Mutating a nanobody against a RelE/ParE family toxin

A protein surface that mixes exposed tryptophans, open backbone and charged side chains poses a chemical problem: a binder has to cover the greasy parts without leaving nearby polar groups buried and unpaired. Such a site, on a type II toxin-antitoxin system RelE/ParE family toxin from Chloroflexota, was the target for a 126-residue nanobody. All structures and binding changes here came from computer prediction, with nothing measured at the bench.

Target sequence (possibly one domain of the protein): MSYRVWIDPSAIAETKATPGNMRQLLKRAMKALATDPRPSDSKELDWPPERFQPRRVKIRNWRIIYAVDDADRWVWVLAVRKRPPYDYGDLAQLLRRIG

Starting nanobody: QVQLQESGGGLVQAGGSLRLSCAASGSTLSNDFAGWYRQAPGKEREFVAGISSTGLGMYADSVKGRFTISRDNAKNTVYLQMNSLKPEDTAVYYCAVSELTDDTIIILGFDVYQYWGQGTQVTVSS

Modelled complex:
């Protein structure tokens, strides 16, 4: 059963700013979340159990930070970050965009 | 085939409030994602808030806590309640809607919304 994917405008801007052909790889990975919001190369982020489950998927040195809402079948892509040095310190702020 | 009309804009003092409305006509939207965007002179159009057909909202960081998006599906209308307005909120505000289908893959954000309104001016004086 597929999910709808919404990509935050800041995540769009971050994706467009990536070097080389990373933009297309990241867009493809975001599209794939519609059919599999928990791919094998993703990881649940450390967060209290809530309706929205924050996760990340790894694409080379980049991370897609997203939240899964199984009740309404939404994926909310919140950020695209380069790791290193990204440390997930802004996760609470990212999640507050959803309400 | 769907037309969007914004209303509720105007001139207001800083700290004041306005309520924008976006009425859809021409077809009934039953499963959609609607949003408000704004554009100030010399700037790119930017996201303000969005809402799912079930009422779940999303907000830009710059407006979270001050603006509230809501919808009345019976009236086919989306609202933006704007409180604690600042001069920086001065812009033309646009309503946008994308119909969601039961297709397996829908990616909003990189795709252009299907329908856009004409815009309503909001001016916040200091």
């Amino acid at each position: 059963m597929s999910y709808r994917v919404w990509i935050d405008p800041s995540a769009i801007a971050e994706t467009k700013a990536t070097p080389g052909n990373m933009r297309q790889l990241l867009k493809r990975a975001m599209k794939a979340l519609a059919t599999d919001p928990r791919p094998s190369d993703s990881k649940e982020l450390d967060w209290p159990p809530e309706r929205f489950q924050p996760r990340r998927v790894k694409i080379r040195n980049w991370r897609i930070i997203y939240a899964v809402d199984d009740a309404d079948r939404w994926v909310w892509v919140l950020a695209v970050r380069k790791r290193p040095p990204y440390d997930y310190g802004d996760l609470a702020q990212l999640l507050r965009r959803i309400g | 085939q769907v037309q969007l009309q914004e209303s509720g804009g105007g001139l207001v003092q800083a700290g004041g409030s306005l309520r924008l409305s976006c009425a859809a006509s021409g077809s009934t939207l039953s499963n959609d994602f609607a949003g408000w965007y704004r554009q100030a002179p010399g700037k790119e159009r930017e996201f303000v808030a969005g809402i799912s057909s079930t009422g779940l909202g999303m907000y830009a960081d710059s407006v979270k806590g001050r603006f509230t998006i809501s919808r009345d599906n019976a009236k086919n209308t989306v609202y933006l309640q704007m409180n604690s307005l600042k001069p920086e909120d001065t812009a033309v505000y646009y309503c946008a809607v994308s119909e969601l289908t039961d297709d397996t893959i829908i990616i909003l954000g990189f795709d252009v919304y299907q329908y856009w309104g004409q815009g309503t001016q909001v001016t916040v004086s200091s």

Residues are numbered sequentially along each chain, without an antibody numbering scheme. In the starting model, nanobody F33 in CDR1 rested against target W6, W74 and W76, and framework F47 against target W6 and P9. CDR2 ran alongside the target's C-terminus, while CDR3 paired with the strand carrying target V5 and I7. Each mutant was made from the current lead, initially the starting nanobody, and compared with it.

1. L56N, in CDR2, was predicted to diminish binding. Leucine had nestled among target F52, W76 and I98. Asparagine kept only W76 of these and formed hydrogen bonds to target D69 and D72, while framework D61 lost its packing against target R97. The new polar contacts apparently did not repay the lost hydrophobic ones.

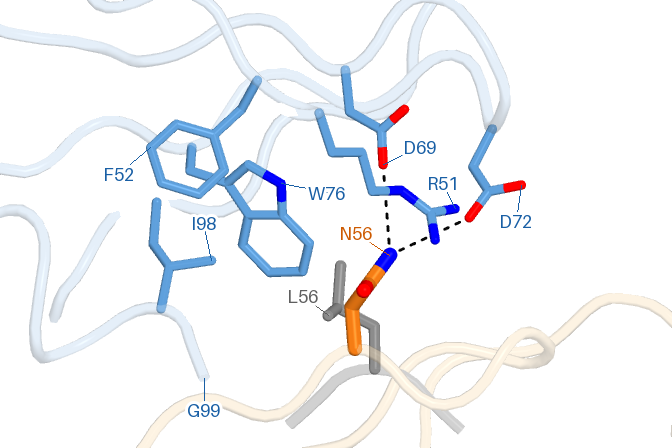
L56N with the old side chain in gray, the new one in orange, and target residues including F52, D69, D72 and W76 in blue. Throughout, dashed lines are the polar contacts of just the one model drawn; the discussion ignores those that don't recur across predictions.

2. L100N, in CDR3, brought a large predicted loss. Leucine had lain against target R4 and W74, whereas asparagine left the tryptophan and only grazed the arginine. Nanobody I106 picked up contact with R4, but a polar amide was probably a poor substitute for hydrocarbon beside the indole ring.

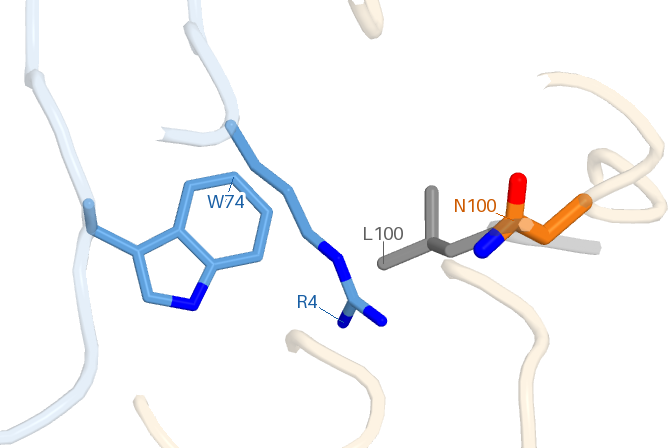
L100N with target R4 and W74.

3. L56F was predicted to weaken binding. Phenylalanine kept leucine's contacts with target F52, W76 and I98 and also reached R51 and G99, but nanobody M58 lost touch with target R97. The ring may have been bulky enough to displace its neighbors, so a longer reach did not mean a better fit.

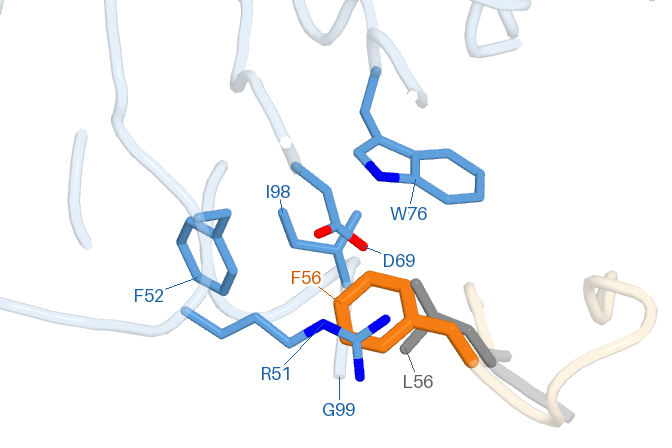
L56F with target R51, F52, W76, I98 and G99.

4. For I106T, in CDR3, the predicted effect was negative. Both isoleucine and threonine made only glancing contact with target V5, so the contacts did not explain the result. Threonine keeps the branched shape but is more polar, which may have suited this oily stretch of the loop less well.

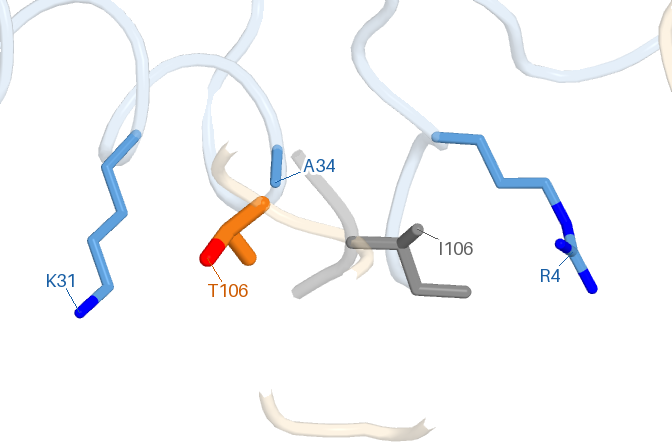
I106T with target R4, K31 and A34.

5. G57I, in CDR2, was predicted to be very harmful. Glycine had formed a main-chain hydrogen bond with G99, the target's last residue; with isoleucine, the complex could not be modelled reliably. Glycine permits close approaches and backbone angles that other residues resist, and this position may have needed either.

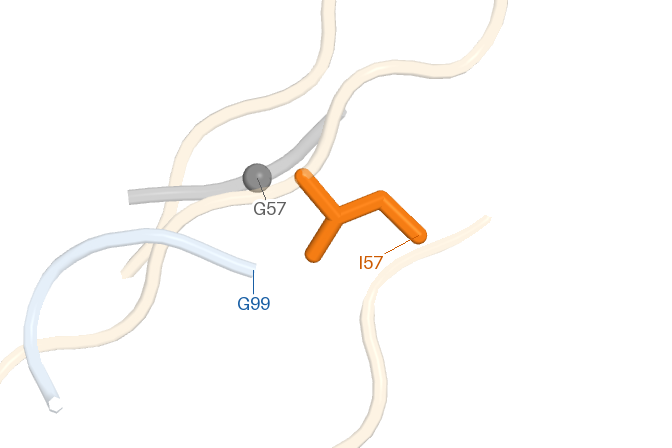
G57I with target G99.

6. Y59E, also in CDR2, was predicted to diminish binding sharply. Tyrosine had been hydrogen-bonded to target R97, backbone to backbone, and the mutant had no dependable binding arrangement. Glutamate could in principle make the same bond, so that contact did not account for the loss. The ring perhaps supported the nanobody's own structure.

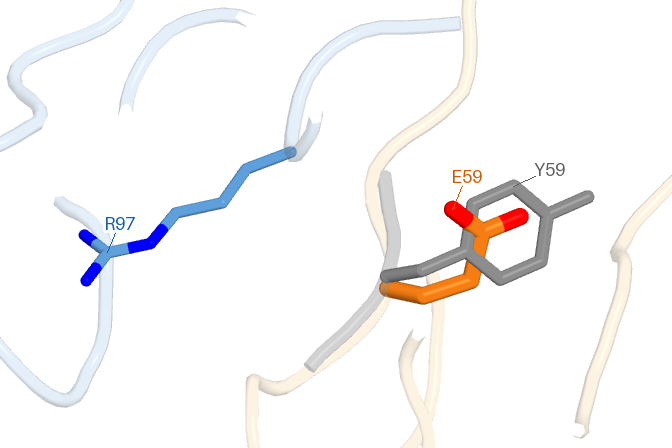
Y59E with target R97.

7. L56T was predicted to boost binding. Threonine gave up leucine's contact with target I98, but stayed against F52 and W76 and added a hydrogen bond to R51. Framework K64 also settled against target R96. Its methyl and hydroxyl groups seemed to suit this boundary between aromatic and charged residues: it retained F52, unlike asparagine, and lacked phenylalanine's bulk. This mutant became the current lead.

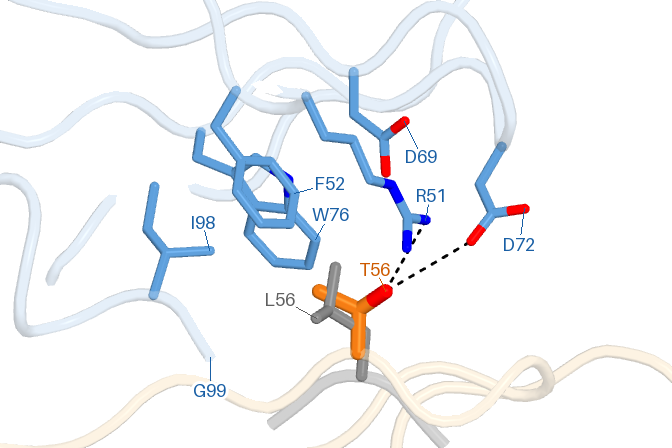
L56T with target R51, F52, W76 and I98.

8. T54G, in CDR2, gave a predicted loss. Threonine had both touched and hydrogen-bonded to target D72, which glycine scarcely reached. New packing of nanobody S52 against target W76, and of nanobody F110 against target I7 and I12, did not compensate. The hydroxyl's pairing with the carboxylate was likely worth keeping.

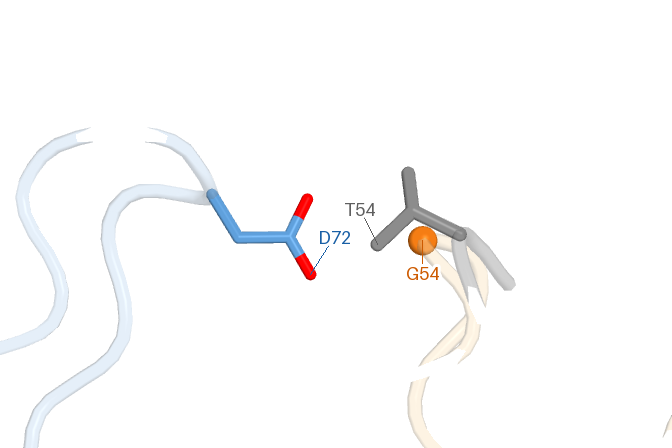
T54G with target D72.

9. T54I was predicted to be harmful. Isoleucine still touched target D72 but could not hydrogen-bond to it, a role that nanobody S52 took over. CDR3 shifted as well: I105 replaced I106 in pairing with target V5, D102 lost its salt bridge to target R4, and L108 left target W6. Those shifts complicated the reading, but both mutations at position 54 pointed to a preference for the hydroxyl.

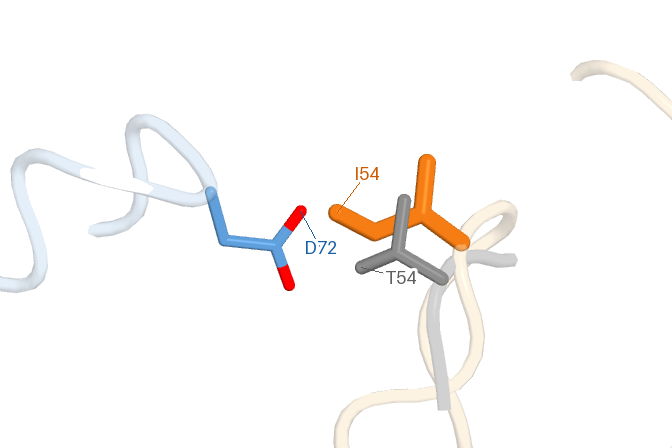
T54I with target D72.

10. G57E was predicted to weaken binding greatly. The main-chain bond to target G99 survived, yet nanobody T56 lost contact with target F52, and the salt bridge from nanobody D102 to target R4 disappeared. With both a branched hydrocarbon and a flexible acid faring badly, the likeliest reading was that position 57 had little tolerance for a side chain.

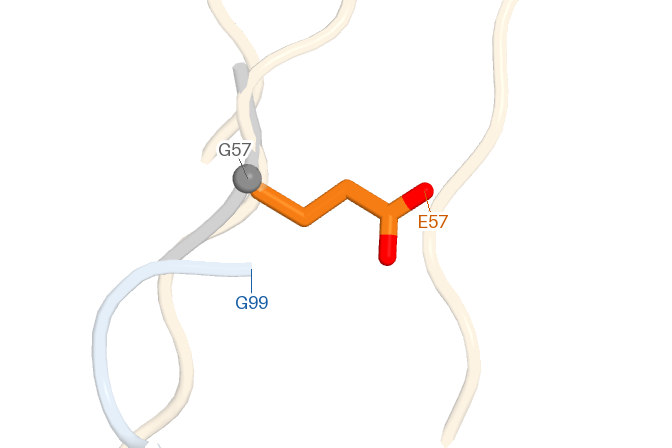
G57E with target G99.

11. For M58E, in CDR2, the predicted effect was strongly negative. Methionine had filled a largely hydrophobic patch formed by target W6, W76, L78, R97 and I98. The mutant could not be placed on the target with confidence. Burying a carboxylate there would mean stripping away its water, a cost that nearby R97 probably could not offset.

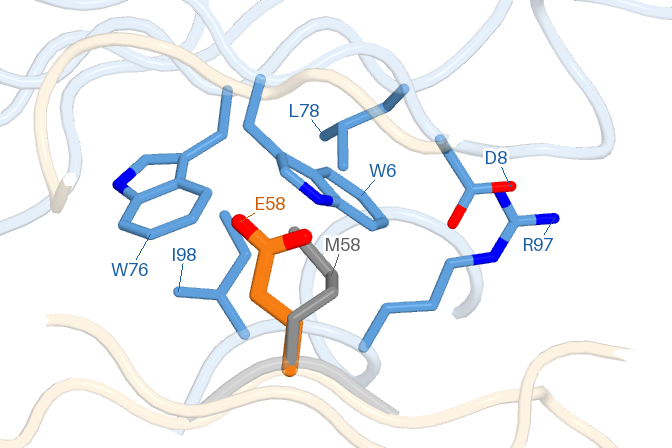
M58E, laid onto the earlier design's pose, with target W6, W76, L78, R97 and I98.

12. L100P was predicted to diminish binding. Proline kept leucine's contact with target R4 but not with W74. R4 also lost a hydrogen bond to the backbone of nanobody T101 and its salt bridge to nanobody D102. Proline's rigid ring may have bent the loop, although staying nonpolar could explain why it cost less than asparagine.

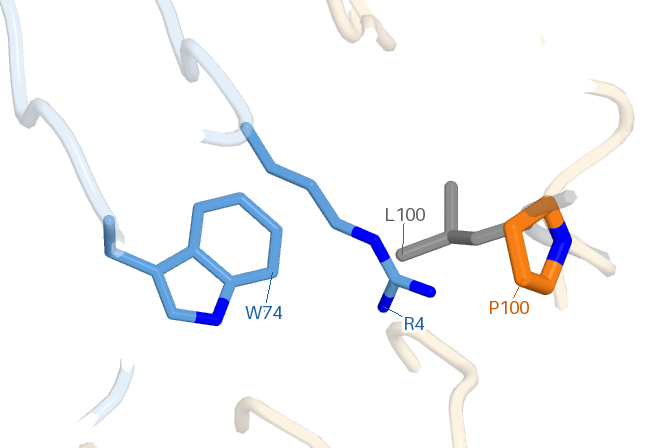
L100P with target R4 and W74.

13. L100E led to a large predicted loss. Where leucine had touched target R4 and W74, glutamate held no consistent contact, despite having the opposite charge to arginine. The hydrogen bonds from nanobody T56 to target R51 and from the T101 backbone to target R4 vanished too. Every replacement at position 100 had lost W74, suggesting that nonpolar cover of this ring mattered.

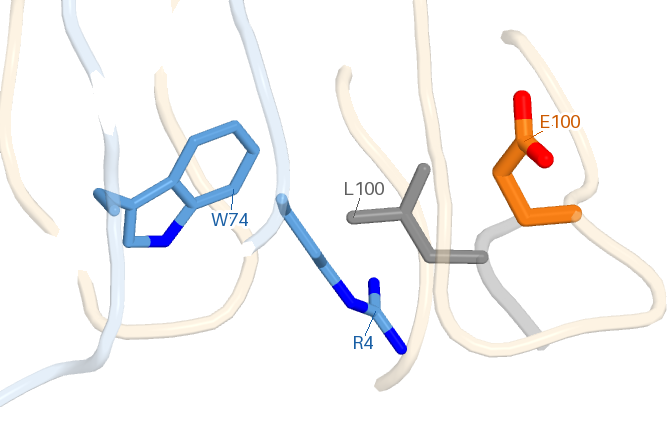
L100E with target R4 and W74.

14. L108S, in CDR3, was predicted to strengthen binding. Leucine had lain against target W6 and W74, its backbone bonded to V5; serine instead sat against target I7 and I12. The loop realigned: nanobody I105 took over backbone pairing with target V5 from I106, which now packed against that valine. The T104 backbone gained a hydrogen bond to target R4 as the D102 salt bridge broke. The benefit plausibly came from this new alignment more than from serine's own contacts. The current lead now carried L56T+L108S.

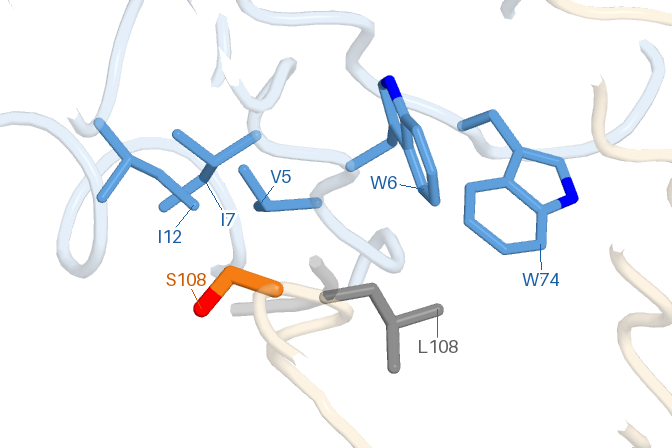
L108S with target V5, W6, I7, I12 and W74.

15. M58I was predicted to be helpful. Isoleucine touched the same target residues as methionine: W6, W76, R97 and I98. The backbone of nanobody Y59 gained a further hydrogen bond to target R97, while framework D61 lost its salt bridge to that arginine. A stiffer, branched side chain may have steadied this segment while keeping the hydrophobic character that glutamate lacked. The mutation joined the current lead.

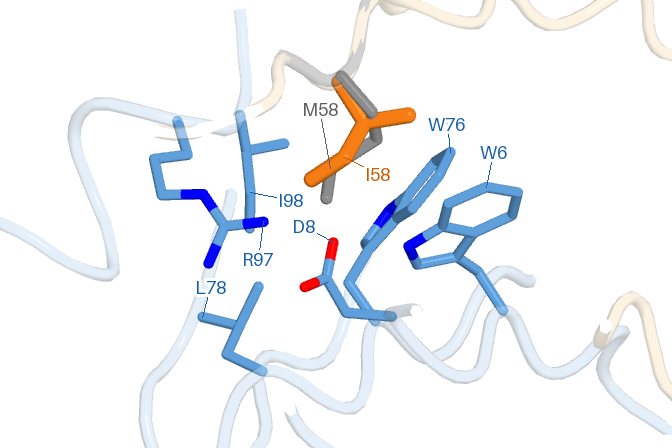
M58I with target W6, W76, R97 and I98.

16. S108G was predicted to weaken binding. Serine had rested against target I7, whereas glycine merely brushed W6, I7 and I12. Nanobody I58 lost contact with target I98, and I106 with target V5, although the salt bridge from framework D61 to target R97 returned. Smaller was not simply better here: glycine probably left the loop too loose.

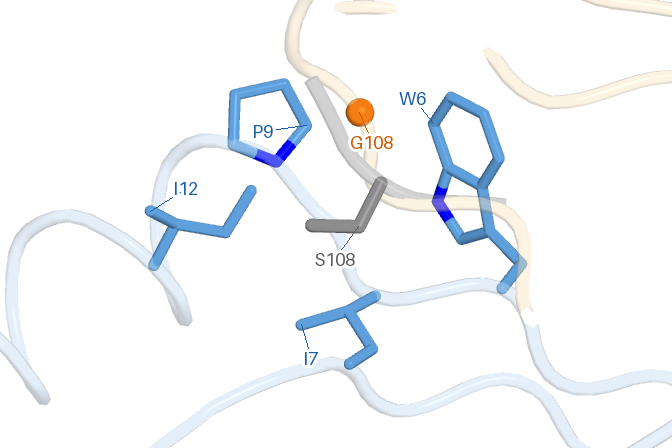
S108G with target W6, I7 and I12.

17. Y113R, in CDR3, was predicted to be very harmful. Tyrosine had only skimmed target W6, and arginine made no lasting contact, so the effect looked indirect. Nanobody I107 lost its backbone bond to target I7, S108 lost its contact with that residue, and I58 left target I98. New contacts elsewhere, including I107 against target V5, did not compensate. The tyrosine may have helped hold CDR3 in shape.

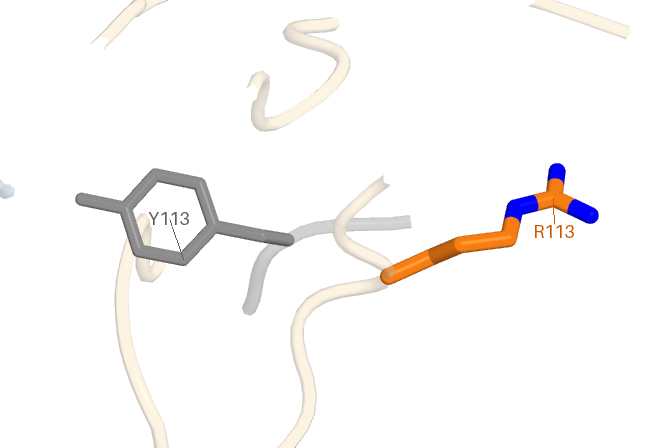
Y113R, with the old binder laid onto the new pose and no target residue close enough to be drawn.

The best design overall was L56T+M58I+L108S. It was predicted to bind far more strongly than the starting nanobody, and its interface was modelled with confidence.

Final nanobody: QVQLQESGGGLVQAGGSLRLSCAASGSTLSNDFAGWYRQAPGKEREFVAGISSTGTGIYADSVKGRFTISRDNAKNTVYLQMNSLKPEDTAVYYCAVSELTDDTIIISGFDVYQYWGQGTQVTVSS

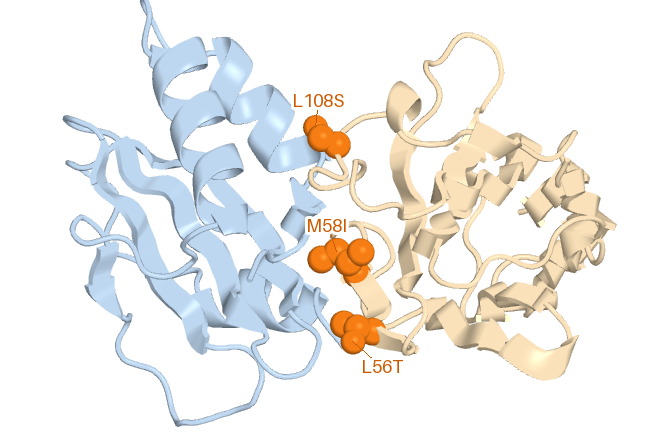
The whole final complex, with the target in pale blue, the nanobody in pale orange and the side chains that differ from the start as orange spheres.

Against this target, the predictions favored hydrophobic cover for W6, W74 and W76. In the final model, nanobody F33, F47, I58, L100 and I107 supplied it, though only positions 58 and 100 among these were varied. Isoleucine was preferred at 58 and leucine at 100. At the charged rim, they favored threonine at nanobody positions 54 and 56, hydrogen-bonded to target D72 and R51, with T56 also touching the target's aromatic rings.

Backbone pairing carried much of the rest: nanobody G57 and Y59 with target G99 and R97, and nanobody I105 and I107 with the strand bearing target V5 and I7. The predictions favored preserving the residues that seemed to shape these segments, namely glycine at 57, isoleucine at 106 and tyrosine at 59 and 113, together with a small serine at 108. They argued against charge at 58, polar groups or proline at 100, a large ring at 56 and glycine at 54 or 108. They also gave little reason to protect the salt bridges to target R4 and R97, since each was lost in a mutant predicted to bind better.